# Substitutions in an antibody Fv designed against a methionine sulfoxide reductase

Target, peptide methionine sulfoxide reductase from Croceibacter (possibly a single domain): MQLKQLIDSIPKGFSKTVYKSQTYSLIKTTYNTGDSIKIFAEELGGTDVISANIYSLNSNYILKPCEMPKQKVLNFLNHKQDF

Starting Fv: VH: EVQLVESGGGLVQPGGSLRLSCAASGFTDGLPGMNWVRQAPGKGLEWVGEIFKFPDDGTTHYAESVKGRFTISRDDSKNSLYLQMNSLKTEDTAVYYCARFIDTVGVTDPELLDEDPWGQGTTVTVSS VL: DIVMTQTPLSLSVTPGQPASISCKSSQSVEAENGTIFLNWVLQKPGQSPQRLIYEGSNRLSGVPDRFSGSGSGTDFTLKISRVEAEDVGVYYCMQDDYPITFGQGTKLEIK

Predicted structure:
Amino acid sequence: MQLKQLIDSIPKGFSKTVYKSQTYSLIKTTYNTGDSIKIFAEELGGTDVISANIYSLNSNYILKPCEMPKQKVLNFLNHKQDF
Amino acid sequence: EVQLVESGGGLVQPGGSLRLSCAASGFTDGLPGMNWVRQAPGKGLEWVGEIFKFPDDGTTHYAESVKGRFTISRDDSKNSLYLQMNSLKTEDTAVYYCARFIDTVGVTDPELLDEDPWGQGTTVTVSS
Amino acid sequence: DIVMTQTPLSLSVTPGQPASISCKSSQSVEAENGTIFLNWVLQKPGQSPQRLIYEGSNRLSGVPDRFSGSGSGTDFTLKISRVEAEDVGVYYCMQDDYPITFGQGTKLEIK
Repeated sequence: MQLKQLIDSIPKGFSKTVYKSQTYSLIKTTYNTGDSIKIFAEELGGTDVISANIYSLNSNYILKPCEMPKQKVLNFLNHKQDF
Repeated sequence: EVQLVESGGGLVQPGGSLRLSCAASGFTDGLPGMNWVRQAPGKGLEWVGEIFKFPDDGTTHYAESVKGRFTISRDDSKNSLYLQMNSLKTEDTAVYYCARFIDTVGVTDPELLDEDPWGQGTTVTVSS
Repeated sequence: DIVMTQTPLSLSVTPGQPASISCKSSQSVEAENGTIFLNWVLQKPGQSPQRLIYEGSNRLSGVPDRFSGSGSGTDFTLKISRVEAEDVGVYYCMQDDYPITFGQGTKLEIK
């Protein structure tokens, strides 16, 4: 699935999702009329964090994780299961 | 026509400071992401760090070798990128390039990648 | 940090003949969904670097189709099907997962 579809499927603001059998809080914040997006997820009852910025550039989304591997963020986005 | 021009290189003593500039022209996208890459004499390329546009003047990331000593900043009103280098060491001697790398994860329009330029470089020499 | 190891470090090729450059990473540069973070960069003599290949195998605009990238996981290859004089320079593999790292470079010369 393309990154744009994965990000657009996340509701703005707070939501919950399941990743690797753990529940995560997930916050999507939009800036600059949608040109900049931040996602932030925290493992409830654990210590795992997913944090990334996404920029919209000529209708393309560019993924910039917050000091963590792109692999980590992509694995979360592709394998999370929404309720 | 997109162009990147670095300036501010020179000779400096170990422990000293230097500020590099990168002036951009011809870009239509507001310079969302920019990088510094360096090349020591006779050596390969080494990524120094990046800055991405965000409402708060950008998110920065640094290579471990420069973290805490180097600071990247931007001035969007001048289409300019800066590298402040403090506590310089002889191993920081290099040609410093600014470059626009577009991360390709999520790119569906390959024309976005046509604007992937590097500047000509500016030389920093750290020597006693 | 992901260490990128290139072989050979130097390559001398007769014009019109193929060339092949290997890049091996110390960790996978491929996400579980198959996204590849491997790029090839060329620095021609006296010039600034330029990206040739992104995501393992995709050519940037203007890059001739005699250049091809392949590989997965930790093992990647850049091939030039017929080397031309304009292809001389130093070729770097670069992974753009965090933090960005380059291989040592492979110098391509015409003999």

The site spanned a strand surface bearing Y31, Y55, L57 and K64, the loop from C66 to P69, and a helix presenting K70, Q71, L74 and N75. The heavy chain (HC) mainly covered the strands, and the light chain (LC) the loop and helix. Antibody residues are prefixed HC or LC and numbered sequentially along each chain; unprefixed residues belong to the target. All structures and binding effects were inferred by computation, not observed.

## The strand surface and neighbouring helix

The first mutant, HC P55H, replaced a CDR-H2 proline that rested against Y31. Its predicted binding outlook was strongly negative relative to the starting sequence, which remained the parent. No reliable binding geometry emerged, so contacts could not explain the loss. In this background, the loop may have depended on proline's rigidity.

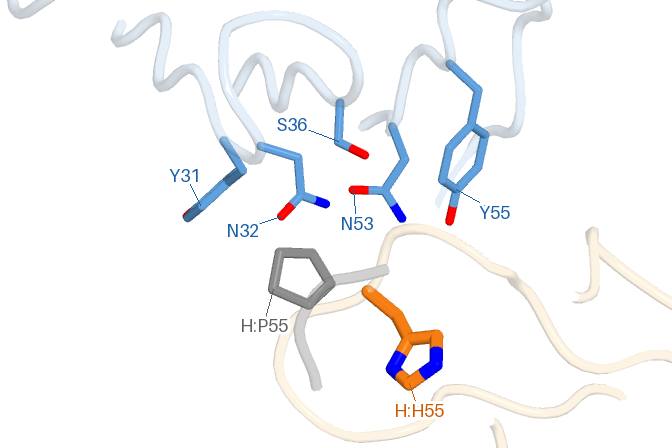
HC P55H laid onto the parent pose near Y31 and S36, with the old side chain gray, the new one orange and target residues blue. Here and below, any dashes link polar atoms that lie close in one sampled model; the discussion ignores those that don't recur across predictions.

HC F52D + LC E30T + LC F37H altered both chains. HC F52 had lain against Y55 and K64, LC F37 had met K70, Q71 and L74, and LC E30 had grazed Q71. This mutant was expected to bind far less avidly than the parent sequence. It could not be placed with confidence, plausibly because polar groups had replaced phenyl rings that covered nonpolar surface.

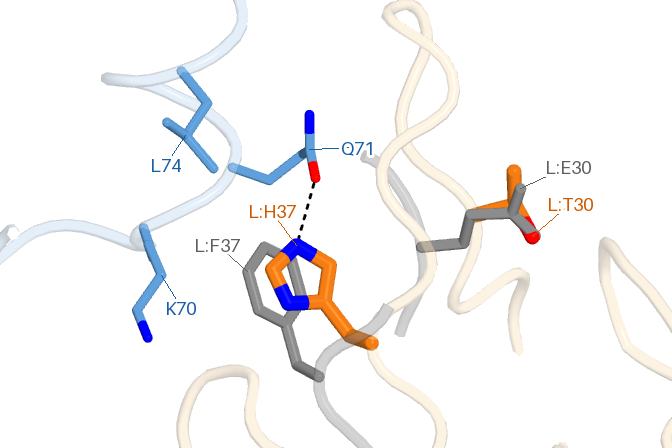
LC F37H and LC E30T beside K70, Q71 and L74.

In HC D103W + LC D97E, the HC aspartate had contacted I62 and formed salt bridges with K64 and K70. The LC aspartate had touched P69 and hydrogen-bonded to Q71 and the K70 backbone. The pair tended to worsen modelled binding severely. Its arrangement on the target was uncertain; added bulk, lost charge pairing or the longer reach of glutamate could each have contributed.

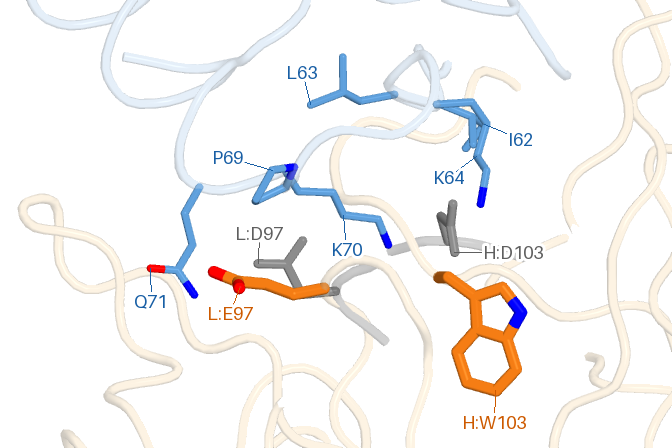
HC D103W and LC D97E overlaid on the parent pose near K64, K70 and Q71.

HC F52D + HC L112V + LC E32N changed the ring beside Y55 and K64, a leucine against L57, N58 and N60, and a glutamate whose backbone bonded to N75. After these substitutions, the Fv was predicted to hold the target much more loosely than the parent sequence did. No dependable complex resulted. HC F52D had now appeared in two unfavorable combinations, which suggested, without isolating it, a need for the ring.

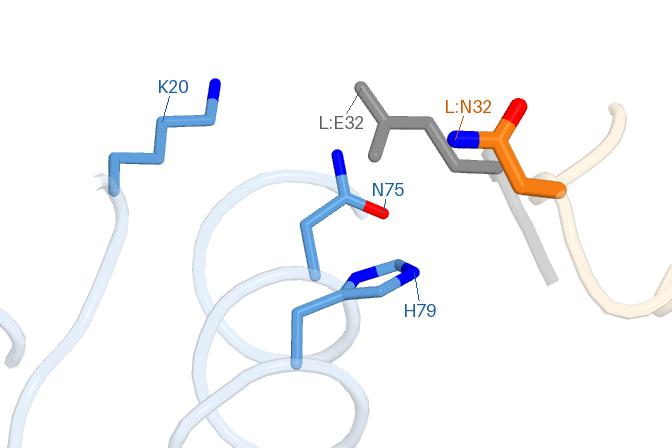
LC E32N superposed on the parent pose with K20, N75 and H79.

HC G33E + HC P55H + LC N33D replaced a glycine lacking stable target contact, the proline at Y31 and an asparagine against N78. Under this combination, computed binding was better, and the mutant became the parent sequence. HC E33 hydrogen-bonded to Y55 and formed a salt bridge with K64, which HC D103 relinquished. HC H55 still met Y31, LC D33 hydrogen-bonded to N78, and HC K67 paired with E67. Because HC P55H alone had been unfavorable, its effect evidently depended on its companions, perhaps on the new acid anchoring K64.

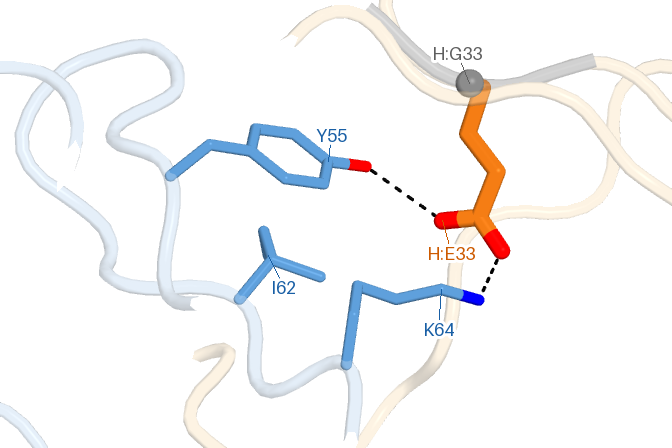
HC G33E with Y55, I62 and K64.

## The helix end and the target's N-terminus

LC E32A shortened a glutamate that lay along N75 and H79 and bonded to N75 through its backbone. Predicted affinity following this substitution turned out much lower than that of the new parent sequence. The mutant had no well-defined placement. Since alanine retains the backbone groups, the side chain's reach or polarity probably mattered.

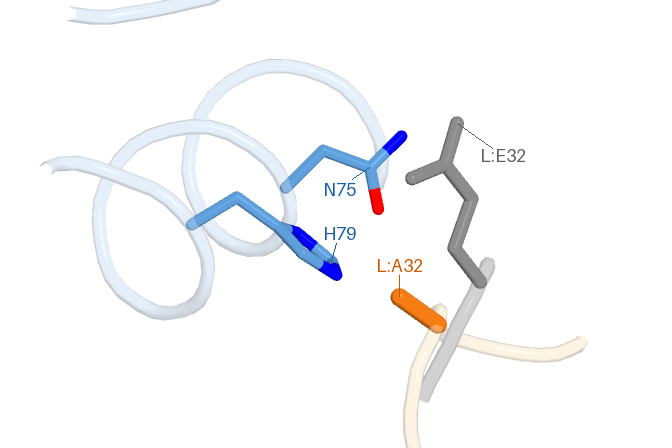
LC E32A laid onto the parent pose beside N75 and H79.

HC V107D exchanged a CDR-H3 valine that only brushed N60, Y61 and I62. The computed binding outlook was positive, and the substitution was carried forward. The aspartate contacted Q2 and hydrogen-bonded to the backbone of target L3. HC D103 regained its salt bridge with K64, although HC T108 lost its bonding to N60. A polar side chain apparently let an underused position engage the target's N-terminus.

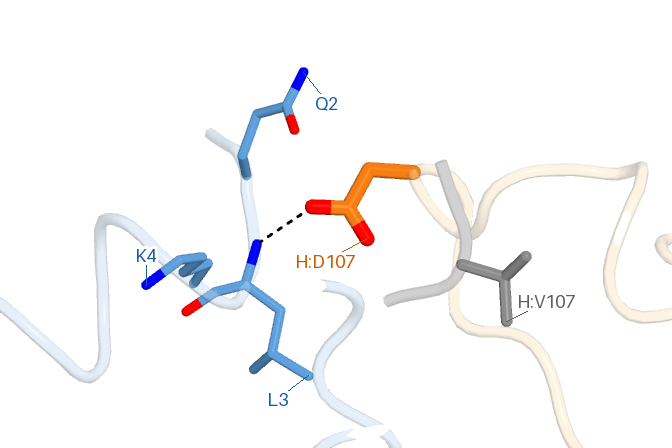
HC V107D near target Q2, L3 and K4, with the earlier binder laid onto the new pose.

## Around L57 and the loop preceding the helix

HC P32R + LC T35V replaced a proline seated against Y55 and L57 and a threonine touching L74. The mutant was expected to bind much less avidly than the parent sequence. Arginine kept Y55 and bonded to the S56 backbone but left L57, while valine merely skimmed M1. The salt bridge from HC D103 to K70 also disappeared. The new hydrogen bond seemingly could not repay these losses.

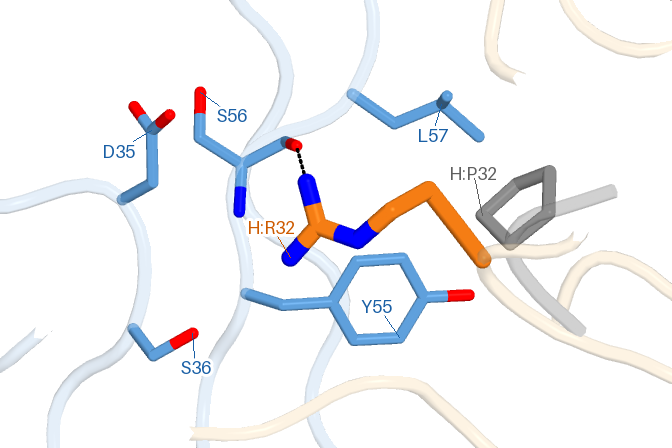
HC P32R beside Y55, S56 and L57.

HC D109I + LC Y98L changed an aspartate whose backbone bonded to N60 and a tyrosine lying over E67 and M68. Together they tended to weaken predicted binding greatly. Neither new residue maintained contact with the target, and CDR-H3 lost some packing at L57, N58 and L74. Aliphatic side chains probably offered little where they could not settle against a surface.

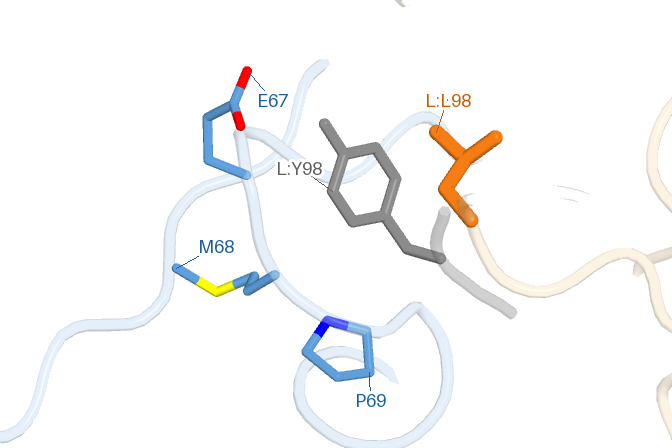
LC Y98L with E67, M68 and P69.

LC D97W removed the aspartate that sat against P69 and hydrogen-bonded to the Q71 side chain and the backbone of K70 and Q71. After this substitution, the modelled Fv held on far more loosely than the parent sequence. Tryptophan only leaned on Q71, and LC S28 lost its bond to that residue. A short carboxylate suits the exposed amides at the start of a helix, a role that an indole presumably could not fill.

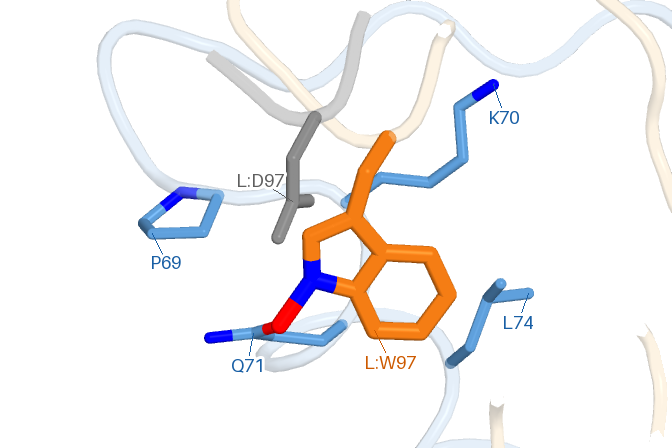
LC D97W among P69, K70, Q71 and L74.

## The Y31 edge and the K70 region

HC H55G removed the imidazole that contacted Y31. Under this substitution, predicted binding was far worse. Glycine made a backbone hydrogen bond to N32 but no longer touched Y31, and LC Y98 lost contact with M68. Reduced packing and a more flexible loop were both plausible causes.

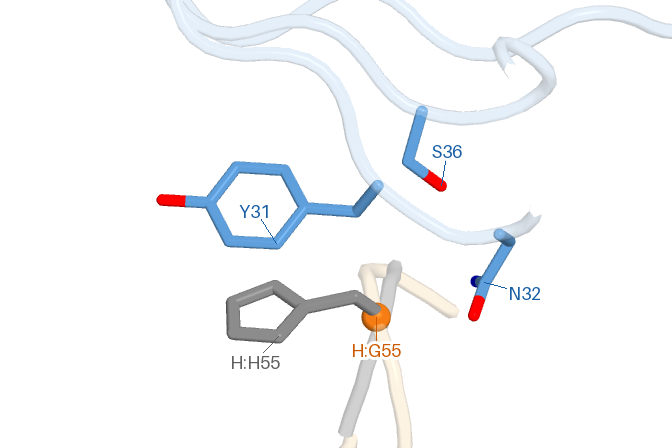
HC H55G near Y31, N32 and S36.

HC H55Y + LC V29N + LC D96W changed the same histidine, a valine at the fringe of Q71, and an aspartate that held K70 by a salt bridge and a backbone hydrogen bond. Computed affinity following these changes turned out far lower. No convincing geometry was obtained. Replacing a charge partner of K70 with a bulky ring was a reasonable suspect, though the effects could not be separated.

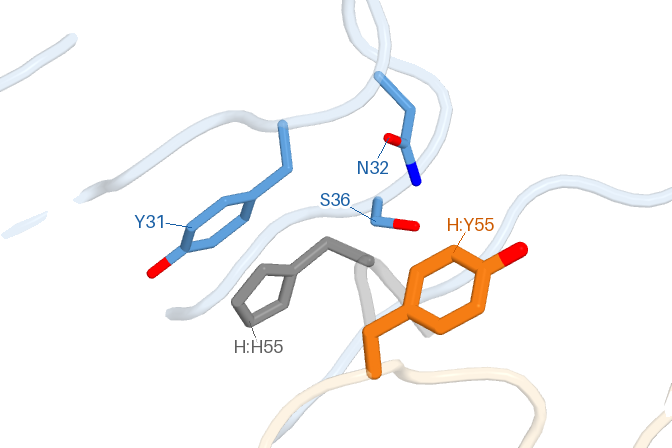
HC H55Y overlaid on the parent pose with Y31, N32 and S36.

HC D103L + LC V29I replaced the aspartate bridging K64 and K70 and the valine that grazed Q71. The predicted binding outlook was positive, and this mutant became the parent sequence. HC L103 bonded to K70 through its backbone, while LC I29 remained marginal. LC D97 gained a main-chain hydrogen bond with K70 as LC D96 lost its own. The HC charge may have been dispensable because HC E33, HC E50 and LC D96 already served these lysines, but neither substitution could be credited alone.

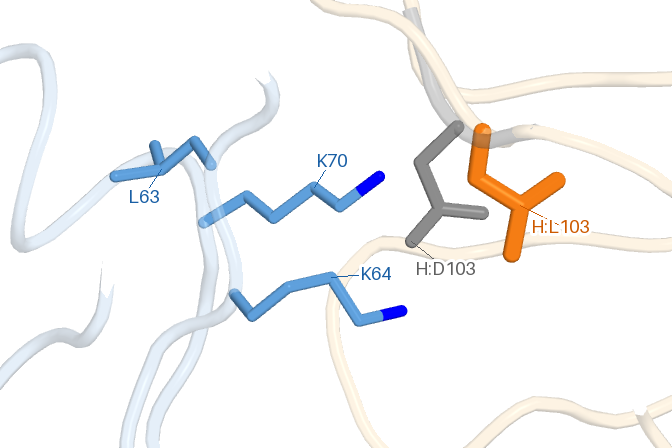
HC D103L beside L63, K64 and K70.

HC E33Y + HC H55P + HC D107V altered the glutamate bound to Y55 and K64, the histidine at Y31 and S36, and the aspartate at M1 and Q2. This mutant was expected to bind far less avidly than the parent sequence. Tyrosine touched Y55 and K64 without the polar bonds, proline met Y31, K38 and N53, and valine left the N-terminus, scarcely reaching I62 and K70. Packing apparently did not compensate for lost hydrogen bonding and charge pairing.

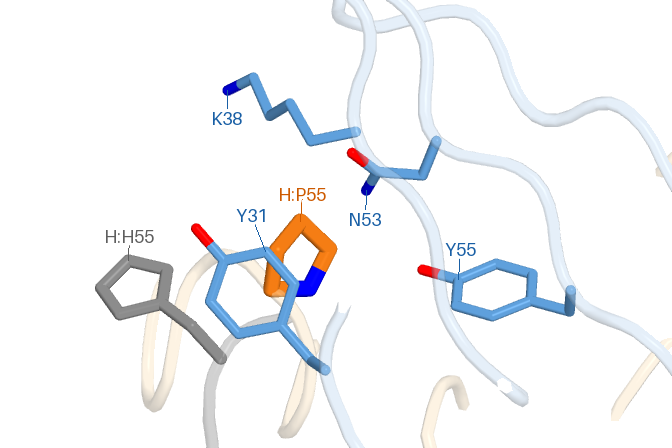
HC H55P near Y31, K38 and N53, with the earlier binder laid onto the new pose.

## The helix face and the CDR-H3 contacts

LC A31K lengthened a small residue nestled against Q71 and L74. The substitution tended to worsen computed binding sharply. Lysine retained only L74, neighbouring LC E32 lost its hold on N75, and HC L103 lost its bond to K70. The long, positive side chain probably disturbed the close fit of CDR-L1 to the helix.

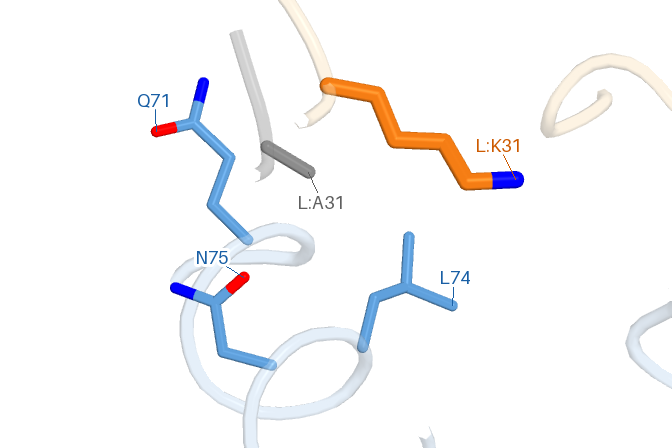
LC A31K with Q71, L74 and N75.

HC D107N neutralized the aspartate that touched M1 and hydrogen-bonded to the Q2 backbone. Afterwards, the Fv was predicted to hold the target about as tightly as the parent sequence, which was retained. Asparagine rested against Q2 without that hydrogen bond. This suggested that a small polar group mattered more here than negative charge.

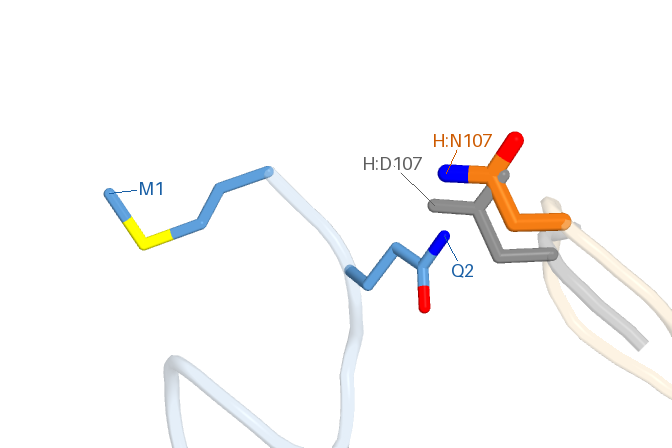
HC D107N beside M1 and Q2.

HC F52M + HC L112S + LC F37L replaced the ring against N53, Y55 and K64, the leucine against L57, N58 and N60, and the ring against K70, Q71 and L74. Under these substitutions, modelled binding was much worse. The complex could not be positioned reliably. Flat aromatic shape may have mattered beyond hydrophobicity, although losing the leucine could also have explained the result.

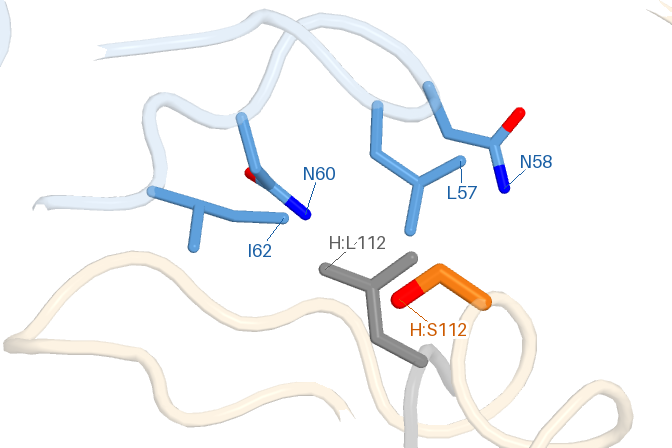
HC L112S near L57, N58, N60 and I62.

## The complete interface

The best design carried HC G33E + HC P55H + HC D103L + HC V107D + LC V29I + LC N33D. It was predicted to bind far better than the starting Fv, with a confidently modelled interface.

Final Fv: VH: EVQLVESGGGLVQPGGSLRLSCAASGFTDGLPEMNWVRQAPGKGLEWVGEIFKFHDDGTTHYAESVKGRFTISRDDSKNSLYLQMNSLKTEDTAVYYCARFILTVGDTDPELLDEDPWGQGTTVTVSS VL: DIVMTQTPLSLSVTPGQPASISCKSSQSIEAEDGTIFLNWVLQKPGQSPQRLIYEGSNRLSGVPDRFSGSGSGTDFTLKISRVEAEDVGVYYCMQDDYPITFGQGTKLEIK

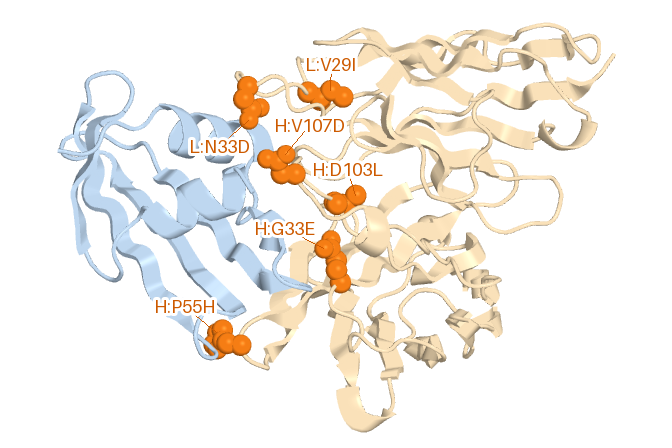
The final complex, with the target pale blue, the binder pale orange and side chains that differ from the start as orange spheres.

The predictions favored acids around the target's lysines: HC E33 and HC E50 at K64, LC D96 at K70, and the short LC D97 at the start of the helix. Not every salt bridge was needed, as the best design had leucine at HC 103. Aromatic residues supplied much of the packing, with HC F52 and HC F54 on the strands, LC F37 on the helix and LC Y98 over E67 and M68, while HC P32 and HC L112 covered L57. Support for many of these roles came from contacts or combined substitutions only.

At the margins, the predictions favored a small polar residue at HC 107 facing the N-terminus, and a small LC A31 followed by LC E32 and LC D33 along the helix. Histidine at HC 55 was favored only alongside HC E33 and LC D33. They argued against bulky residues at LC 31 or LC 97, trimming LC E32 or HC H55, and combinations that stripped aromatic rings from the interface.